Sequence changes in a minibinder against a SnoaL-like protein

The target is a SnoaL-like domain-containing protein from Actinomycetes.

Target sequence: MHMETVDRFRTAVEGRDADALGPLFAPEPRFFSPVKFAPFEGRAMVLGVFRVLLRRVFDDFRYVGELHGTAETEAGAAADSHLLIFRAVVGGKRIHGIDLIQLDDDGLIAEFTVMVRPLSAVTAIGEAVHAGLVAEALLPSGT

Starting minibinder: SAEEARDAAYREFQKRFKEYRESRAANAAQGGLTPEVLRKFGIYIDAQDNFMKKRIAYEESQQ

In silico complex, binder last:
Amino acid sequence: MHMETVDRFRTAVEGRDADALGPLFAPEPRFFSPVKFAPFEGRAMVLGVFRVLLRRVFDDFRYVGELHGTAETEAGAAADSHLLIFRAVVGGKRIHGIDLIQLDDDGLIAEFTVMVRPLSAVTAIGEAVHAGLVAEALLPSGT
Amino acid sequence: SAEEARDAAYREFQKRFKEYRESRAANAAQGGLTPEVLRKFGIYIDAQDNFMKKRIAYEESQQ
Repeated sequence: MHMETVDRFRTAVEGRDADALGPLFAPEPRFFSPVKFAPFEGRAMVLGVFRVLLRRVFDDFRYVGELHGTAETEAGAAADSHLLIFRAVVGGKRIHGIDLIQLDDDGLIAEFTVMVRPLSAVTAIGEAVHAGLVAEALLPSGT
Repeated sequence: SAEEARDAAYREFQKRFKEYRESRAANAAQGGLTPEVLRKFGIYIDAQDNFMKKRIAYEESQQ
């Protein structure tokens, strides 16, 4: 059951299908980005962040491995935990990344943590998210 | 109002991004990401985070 959530997550990301992500998240998910310590909180916020990420941030994105086990969430709970290892390009720069996916007892994603290297990847991701937010703001204001 | 809060947060976010980019450009000849530039990046990211929160709050108020 828990492997099914992570397999579905991988498929949704590879297909850039943000709508498929909604059912995979717990009611009050937390998303820990590489650019700030405080998480994005709540389903609406977290799914909004994924829409921007899937639409505009990464080029040549691929998952290249998975590790799993049990690890403590940031909230302090022991959780079924999956590390998805990825490669991508952001702003013309090659990056290494890890998606840490931690499931609740219902097999839904409670915490999601992205870690990337190098330092220039962190700033490039921040700039790409900025560009995505600008594009989204401009699209609704058409006359 | 939620709309006014979103609009104010958007203006602040754009202001902080401009300040970050100008600082980074001013330091390009020295290799880019100085402590001063990184400090401004953090300020800009906090403003972006606040804008995203205000945007979602506005969208929820429209239901």

All structures and binding effects here are computed, and it would take experiments to confirm them.

1. We begin with Y44G in the binder's second helix, where the tyrosine lies against target H130 and hydrogen-bonds to the backbone of target G126. Computed binding goes down sharply, and the model cannot place the mutant reliably. Glycine probably costs both the ring's contact surface and some helix stability.

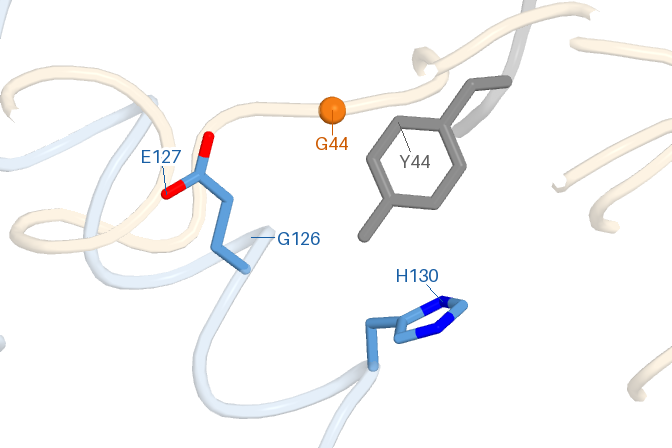
Y44G overlaid on the parent pose, with the old side chain gray, the new residue orange, and target G126, E127 and H130 blue. These views use one predicted model apiece and draw its polar contacts as dashes; a bond that most other predictions lack is treated as absent in the text.

2. Next door, I45T changes a binder isoleucine that rests on V35 and K36 in a target loop. This mutant is a poorer predicted binder. Threonine still meets V35 but loses K36, which suggests that the longer, nonpolar side chain covers this loop better.

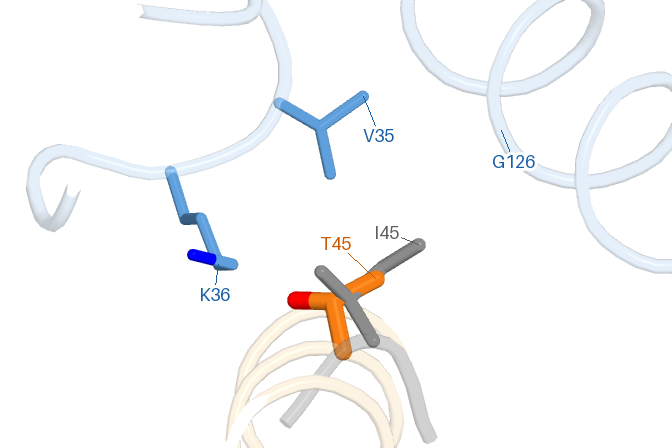
I45T beside target V35, K36 and G126.

3. F41R, also in the second helix, replaces a ring nestled among target V35, V122, T123 and G126. The calculation strongly disfavors it and yields no dependable pose. A charged group is probably hard to accommodate on this largely nonpolar patch.

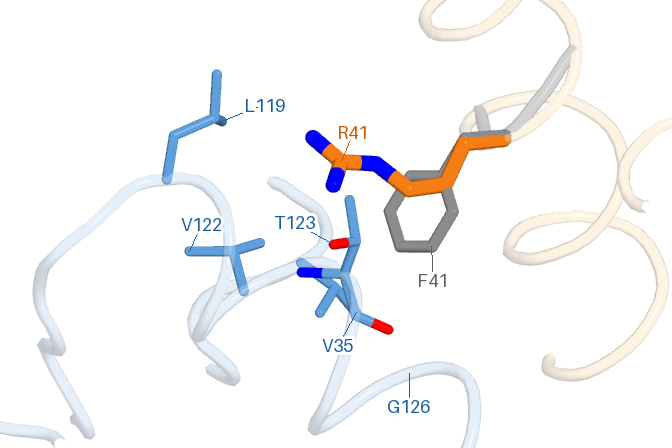
F41R overlaid on the parent pose, near target V35, V122, T123 and G126.

4. F41L offers leucine to the patch the phenylalanine covers, between target V35 and the helix bearing V122, T123 and G126. The change is predicted to weaken binding greatly. No reliable complex emerges, so we can only infer that hydrophobicity is not enough and that the ring's size or shape matters.

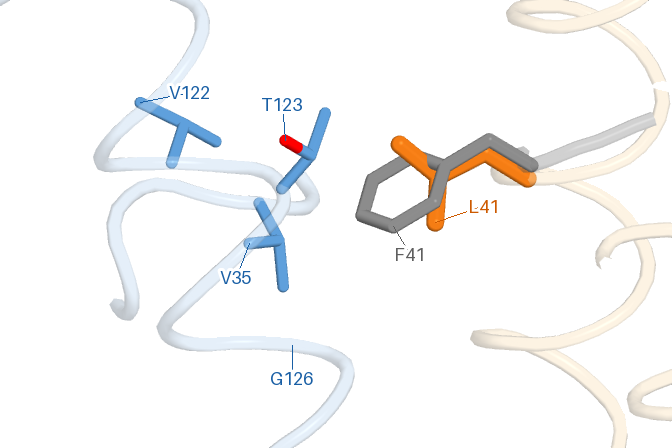
F41L among target V35, V122, T123 and G126.

5. In the loop between the binder's helices, L33N changes a leucine that contacts target L119 and T123. By the model, the mutant is less likely to bind. Asparagine only grazes those residues and S120, so lost hydrophobic contact is a likely cause. Elsewhere, binder M52 leaves target M45, and binder R55 comes near the like-charged target R51.

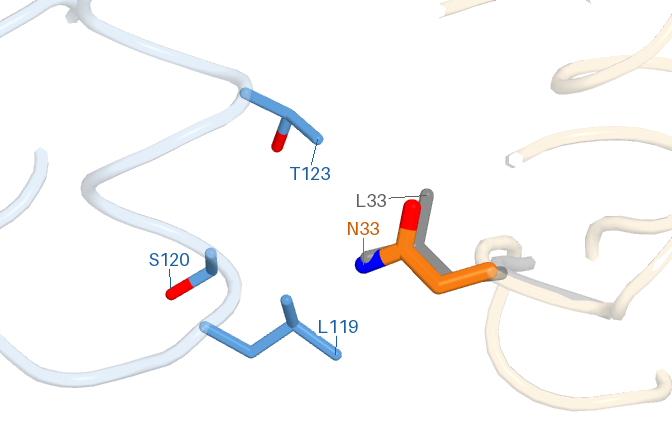
L33N with target L119, S120 and T123.

6. Back in the second helix, Q48F replaces a glutamine that leans on target L133. Computed binding goes up substantially. The ring reaches target K36, F40 and L139, plausibly burying more nonpolar surface. Binder Y10 also gains hydrogen bonds to the backbone of target S141 and G142, while binder F41 loses target G126 and binder M52 loses target F40 and L133. Q48F joins the parent sequence, the design on which we build and against which we compare.

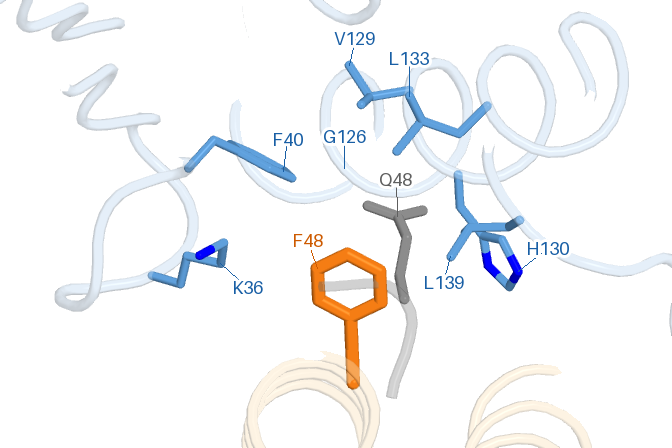
Q48F amid target K36, F40, L133 and L139.

7. F17H takes us to the binder's first helix, where the phenylalanine sits against target H130. The result is a much poorer predicted binder. Histidine gives up that contact and merely brushes target E127, and binder Y10 loses its hydrogen bond to target G142. A smaller, more polar ring seems to cover this helix poorly.

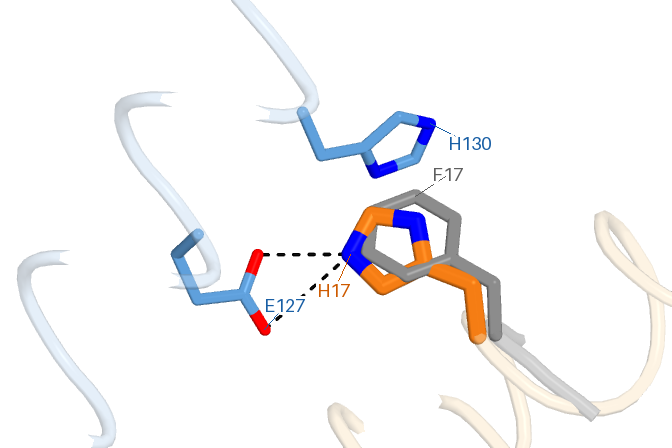
F17H facing target E127 and H130.

8. D49N removes the charge from a second-helix aspartate that touches target K36 and forms a salt bridge with it. This change is predicted to weaken binding. Asparagine retains only marginal contact with the lysine, apparently giving up the salt bridge with nothing gained in exchange.

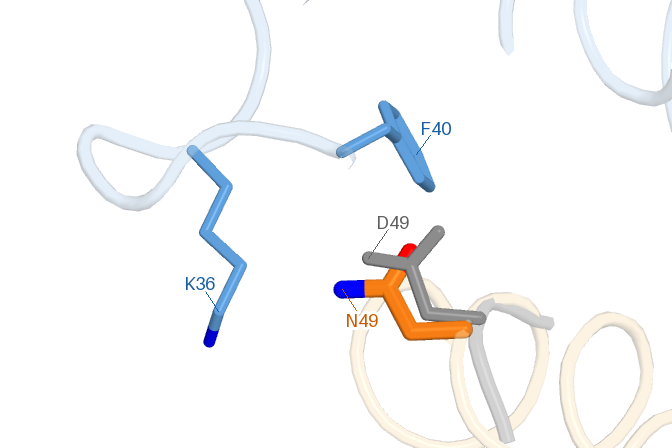
D49N near target K36 and F40, with the parent overlaid on the mutant pose.

9. With F41D, aspartate replaces the binder ring that now rests on target V35 and T123. Computed binding falls steeply, and the model finds no convincing placement. A short, charged side chain would probably leave the patch uncovered and be costly to remove from water.

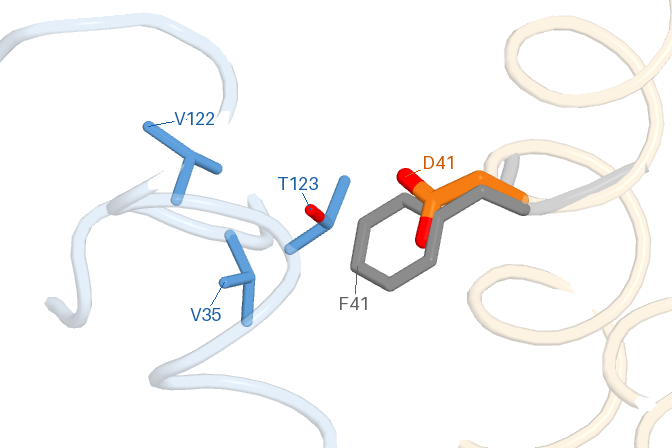
F41D overlaid on the parent pose, beside target V35, V122 and T123.

10. F41H puts a different aromatic ring where phenylalanine meets target V35 and T123. The mutant is far less likely to bind, by the model. Its pose is too uncertain to read, but aromatic character alone appears insufficient when the ring is smaller and more polar.

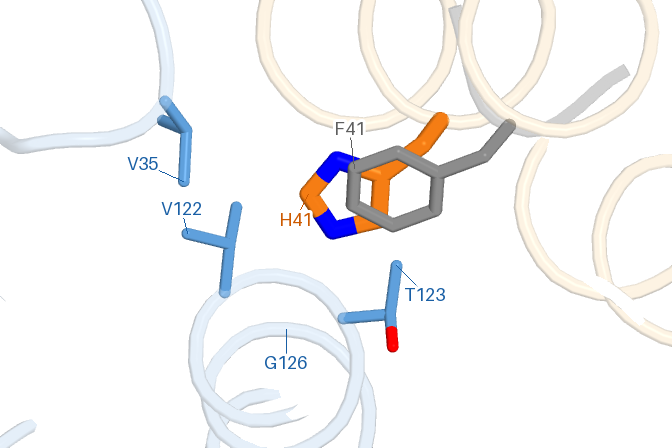
F41H with target V35, V122, T123 and G126.

11. This mutant combines Y20N, F48Y and D49Y. In the parent sequence, first-helix Y20 touches and hydrogen-bonds to target E127, F48 contacts target K36, F40 and L139, and D49 pairs with that same lysine. The combination is heavily disfavored by the calculation. There is no trustworthy pose to inspect. Losing the ring at binder position 20 or crowding positions 48 and 49 could matter, but we cannot separate the changes.

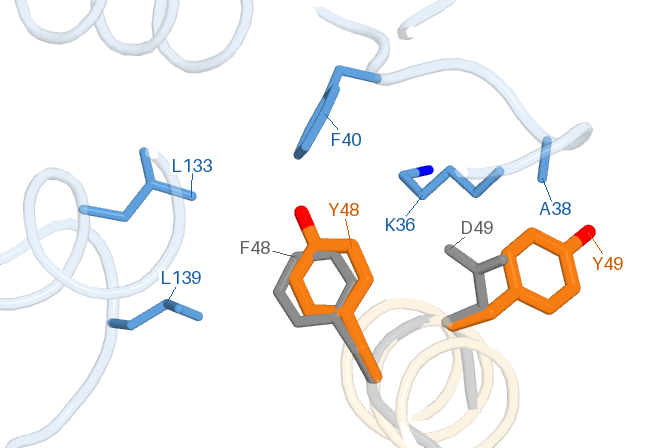
F48Y and D49Y overlaid on the parent pose, near target K36, F40, L133 and L139.

12. F41Q brings a neutral, flexible amide to the phenylalanine's place against target V35 and T123. Computed binding goes down, though less than with the other replacements here. Glutamine just skims T123, again pointing to lost nonpolar contact. The pose shifts: binder Y10 trades target P140, S141 and G142 for V134 and L138, and binder F13 also reaches target V134, which may cushion the loss.

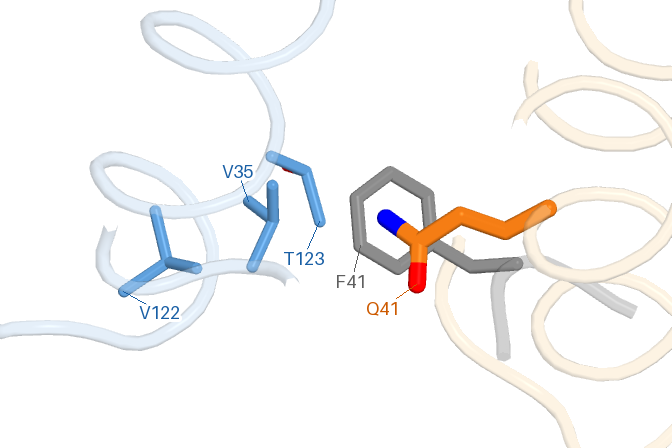
F41Q next to target V35, V122 and T123.

13. Y44R replaces the binder tyrosine, which at this stage both lies on target H130 and hydrogen-bonds to it. We get a far poorer predicted binder, with no well-defined pose. Arginine can donate hydrogen bonds, but its flexible, charged side chain is probably a poor substitute for the ring.

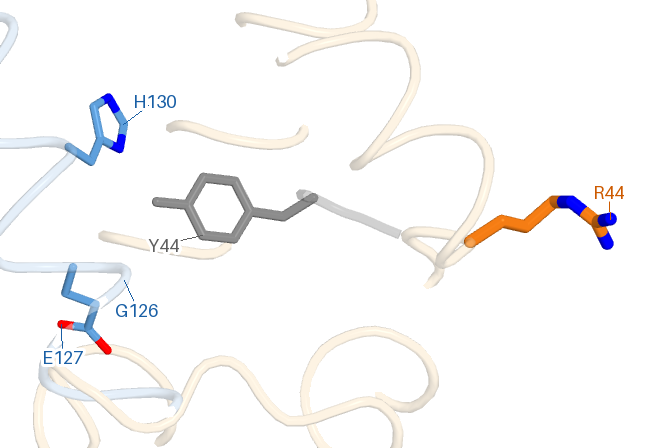
Y44R overlaid on the parent pose, beside target G126, E127 and H130.

14. D49S puts serine in place of the aspartate that forms a salt bridge with target K36. The change is predicted to strengthen binding. Serine makes only glancing contact with target K36, F40 and M45, but the binder settles differently: its F13 reaches target L133, its Q14 hydrogen-bonds to target H130, and its F17 meets target E127. Binder Y10 lets go of target P140, S141 and G142. Since asparagine also lost the salt bridge, the benefit may come from a repositioning that the smaller serine permits. D49S enters the parent sequence.

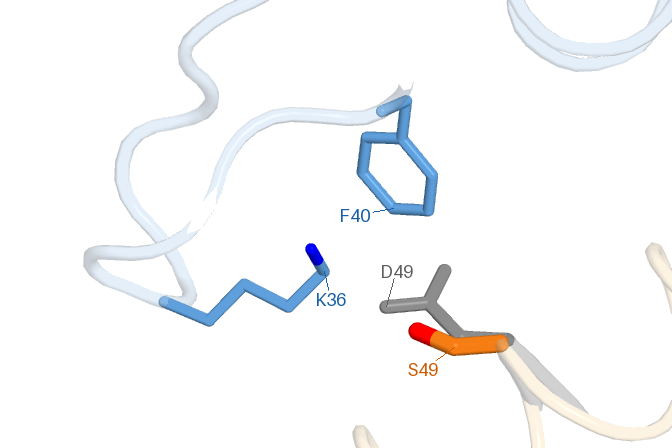
D49S near target K36 and F40, with the parent overlaid on the mutant pose.

15. Now Y10F, R21K and Y44F come together. On the binder's first helix, Y10 lightly brushes target L133, V134 and A137, and R21 touches target E127. Binder Y44 contacts target G126 and H130, with hydrogen bonding as well. This mutant is favored by the calculation. F10 sits more firmly on the same nonpolar residues, K21 forms a salt bridge with E127, and F44 keeps the ring contacts without hydrogen bonding. Binder Q14 loses its bond to H130. Closer packing and charge pairing may both help, although no single change can take the credit. All three pass into the parent sequence.

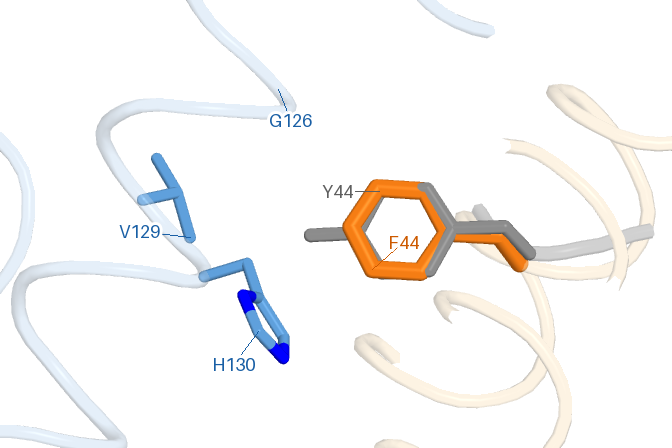
Y44F against target G126, V129 and H130.

16. Consider F17T, K21R and L38W. Binder F17 lies across target E127 and H130, binder K21 pairs with E127, and L38, in the binder's second helix, scarcely reaches target L119 and T123. Computed binding drops markedly. In a shifted pose, W38 covers target V35, V122 and T123, but T17 only grazes target H130 and V134, and R21 moves to H130 without the salt bridge. Binder F10 and F13 slide toward the target's C-terminus. Disruption along the first helix may outweigh whatever tryptophan adds.

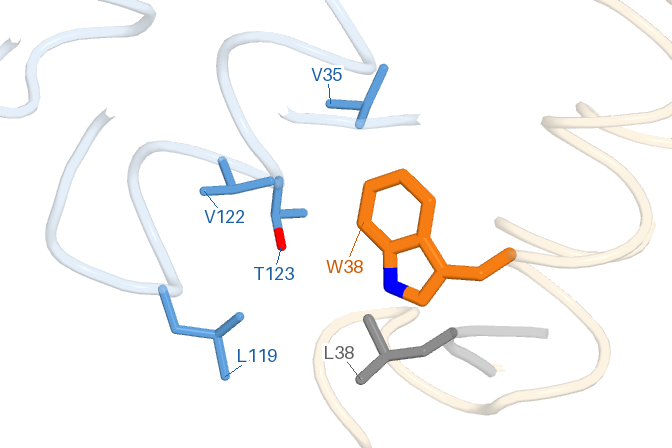
L38W among target V35, L119, V122 and T123.

17. F17V changes only the binder ring that spans target E127 and H130. By the model, this mutant is much less likely to bind. Valine keeps H130 but misses E127. Binder K21 also loses E127, and binder R24 loses its hydrogen bond to target T123, although binder D46 gains a salt bridge with target K36. Taken with the histidine result, this suggests that phenylalanine's broad nonpolar face helps seat the first helix.

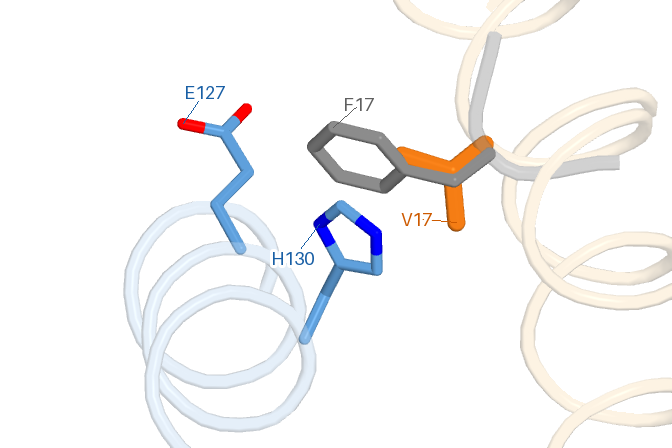
F17V opposite target E127 and H130.

18. L38F, F44W and F48V all fall in the second helix. L38 has faint contact with target L119 and T123, F44 rests on target G126 and H130, and F48 now fits among target F40, V129 and L133. Together they are predicted to weaken binding severely. F38 meets target L119, and W44 adds target E127 and a hydrogen bond to H130, but V48 hardly reaches L133. Other contacts rearrange, with binder F41 losing target V122. Removing the ring at position 48 is a plausible cause, given Q48F, but this mutant does not isolate it.

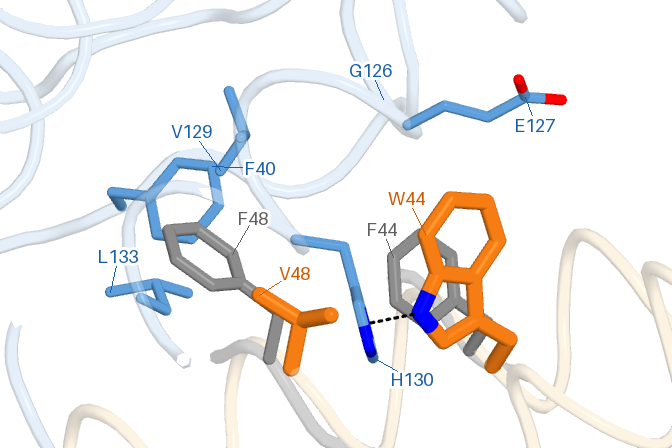
F44W and F48V with target F40, G126, E127, V129, H130 and L133.

19. Y20D replaces the first-helix tyrosine that lies against target E127 and hydrogen-bonds to it. The calculation disfavors this change by a wide margin. Aspartate instead touches and hydrogen-bonds to target H130. Binder K21 loses its salt bridge to E127 and binder R24 its bond to target T123, while binder D46 pairs with target K36. Exchanging a ring for a negative charge near E127 probably upsets the surrounding polar network.

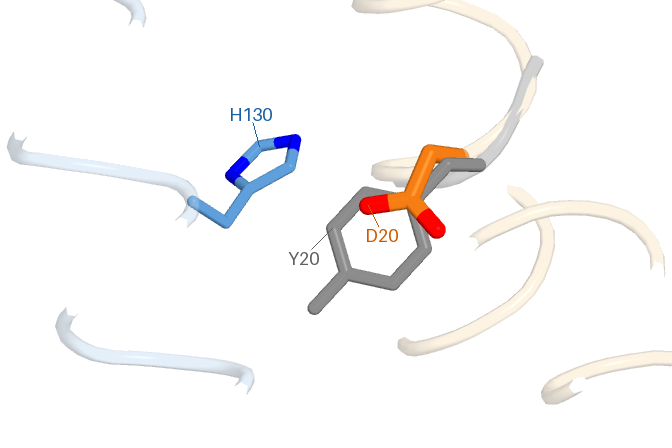
Y20D beside target H130, with the parent overlaid on the mutant pose.

The best design in the series is mutant 15, carrying Y10F, R21K, Y44F, Q48F and D49S. It is a far better predicted binder than the start, and its interface is modelled with confidence.

Final sequence: SAEEARDAAFREFQKRFKEYKESRAANAAQGGLTPEVLRKFGIFIDAFSNFMKKRIAYEESQQ

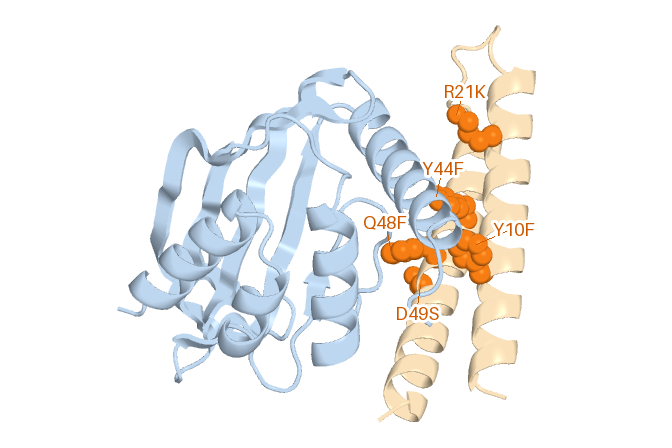
The final complex, with the target pale blue, the binder pale orange, and side chains that differ from the start as orange spheres.

So what does this target want? The predictions favor aromatic, nonpolar cover over its helix from L119 to A137 and the neighboring loop. On the binder's second helix, that means phenylalanine at 41, against target V35, V122, T123 and G126, and at 48, against target F40, V129 and L133. Binder position 44 suits phenylalanine or tyrosine. On the first helix, phenylalanine is favored at 17, with F10 and F13 extending the contact surface. Binder L33 and I45 fare better than the polar replacements tried.

Around target E127, the predictions favor a hydrogen-bonding tyrosine at binder position 20, accompanied by positive side chains at 21 and 24. At binder position 49, a small serine is preferred even at the cost of a salt bridge, whereas asparagine is not. The calculations argue against shrinking the rings at binder positions 17, 41, 44 and probably 48, against charge at 41 or 44, and against an acidic side chain facing target E127.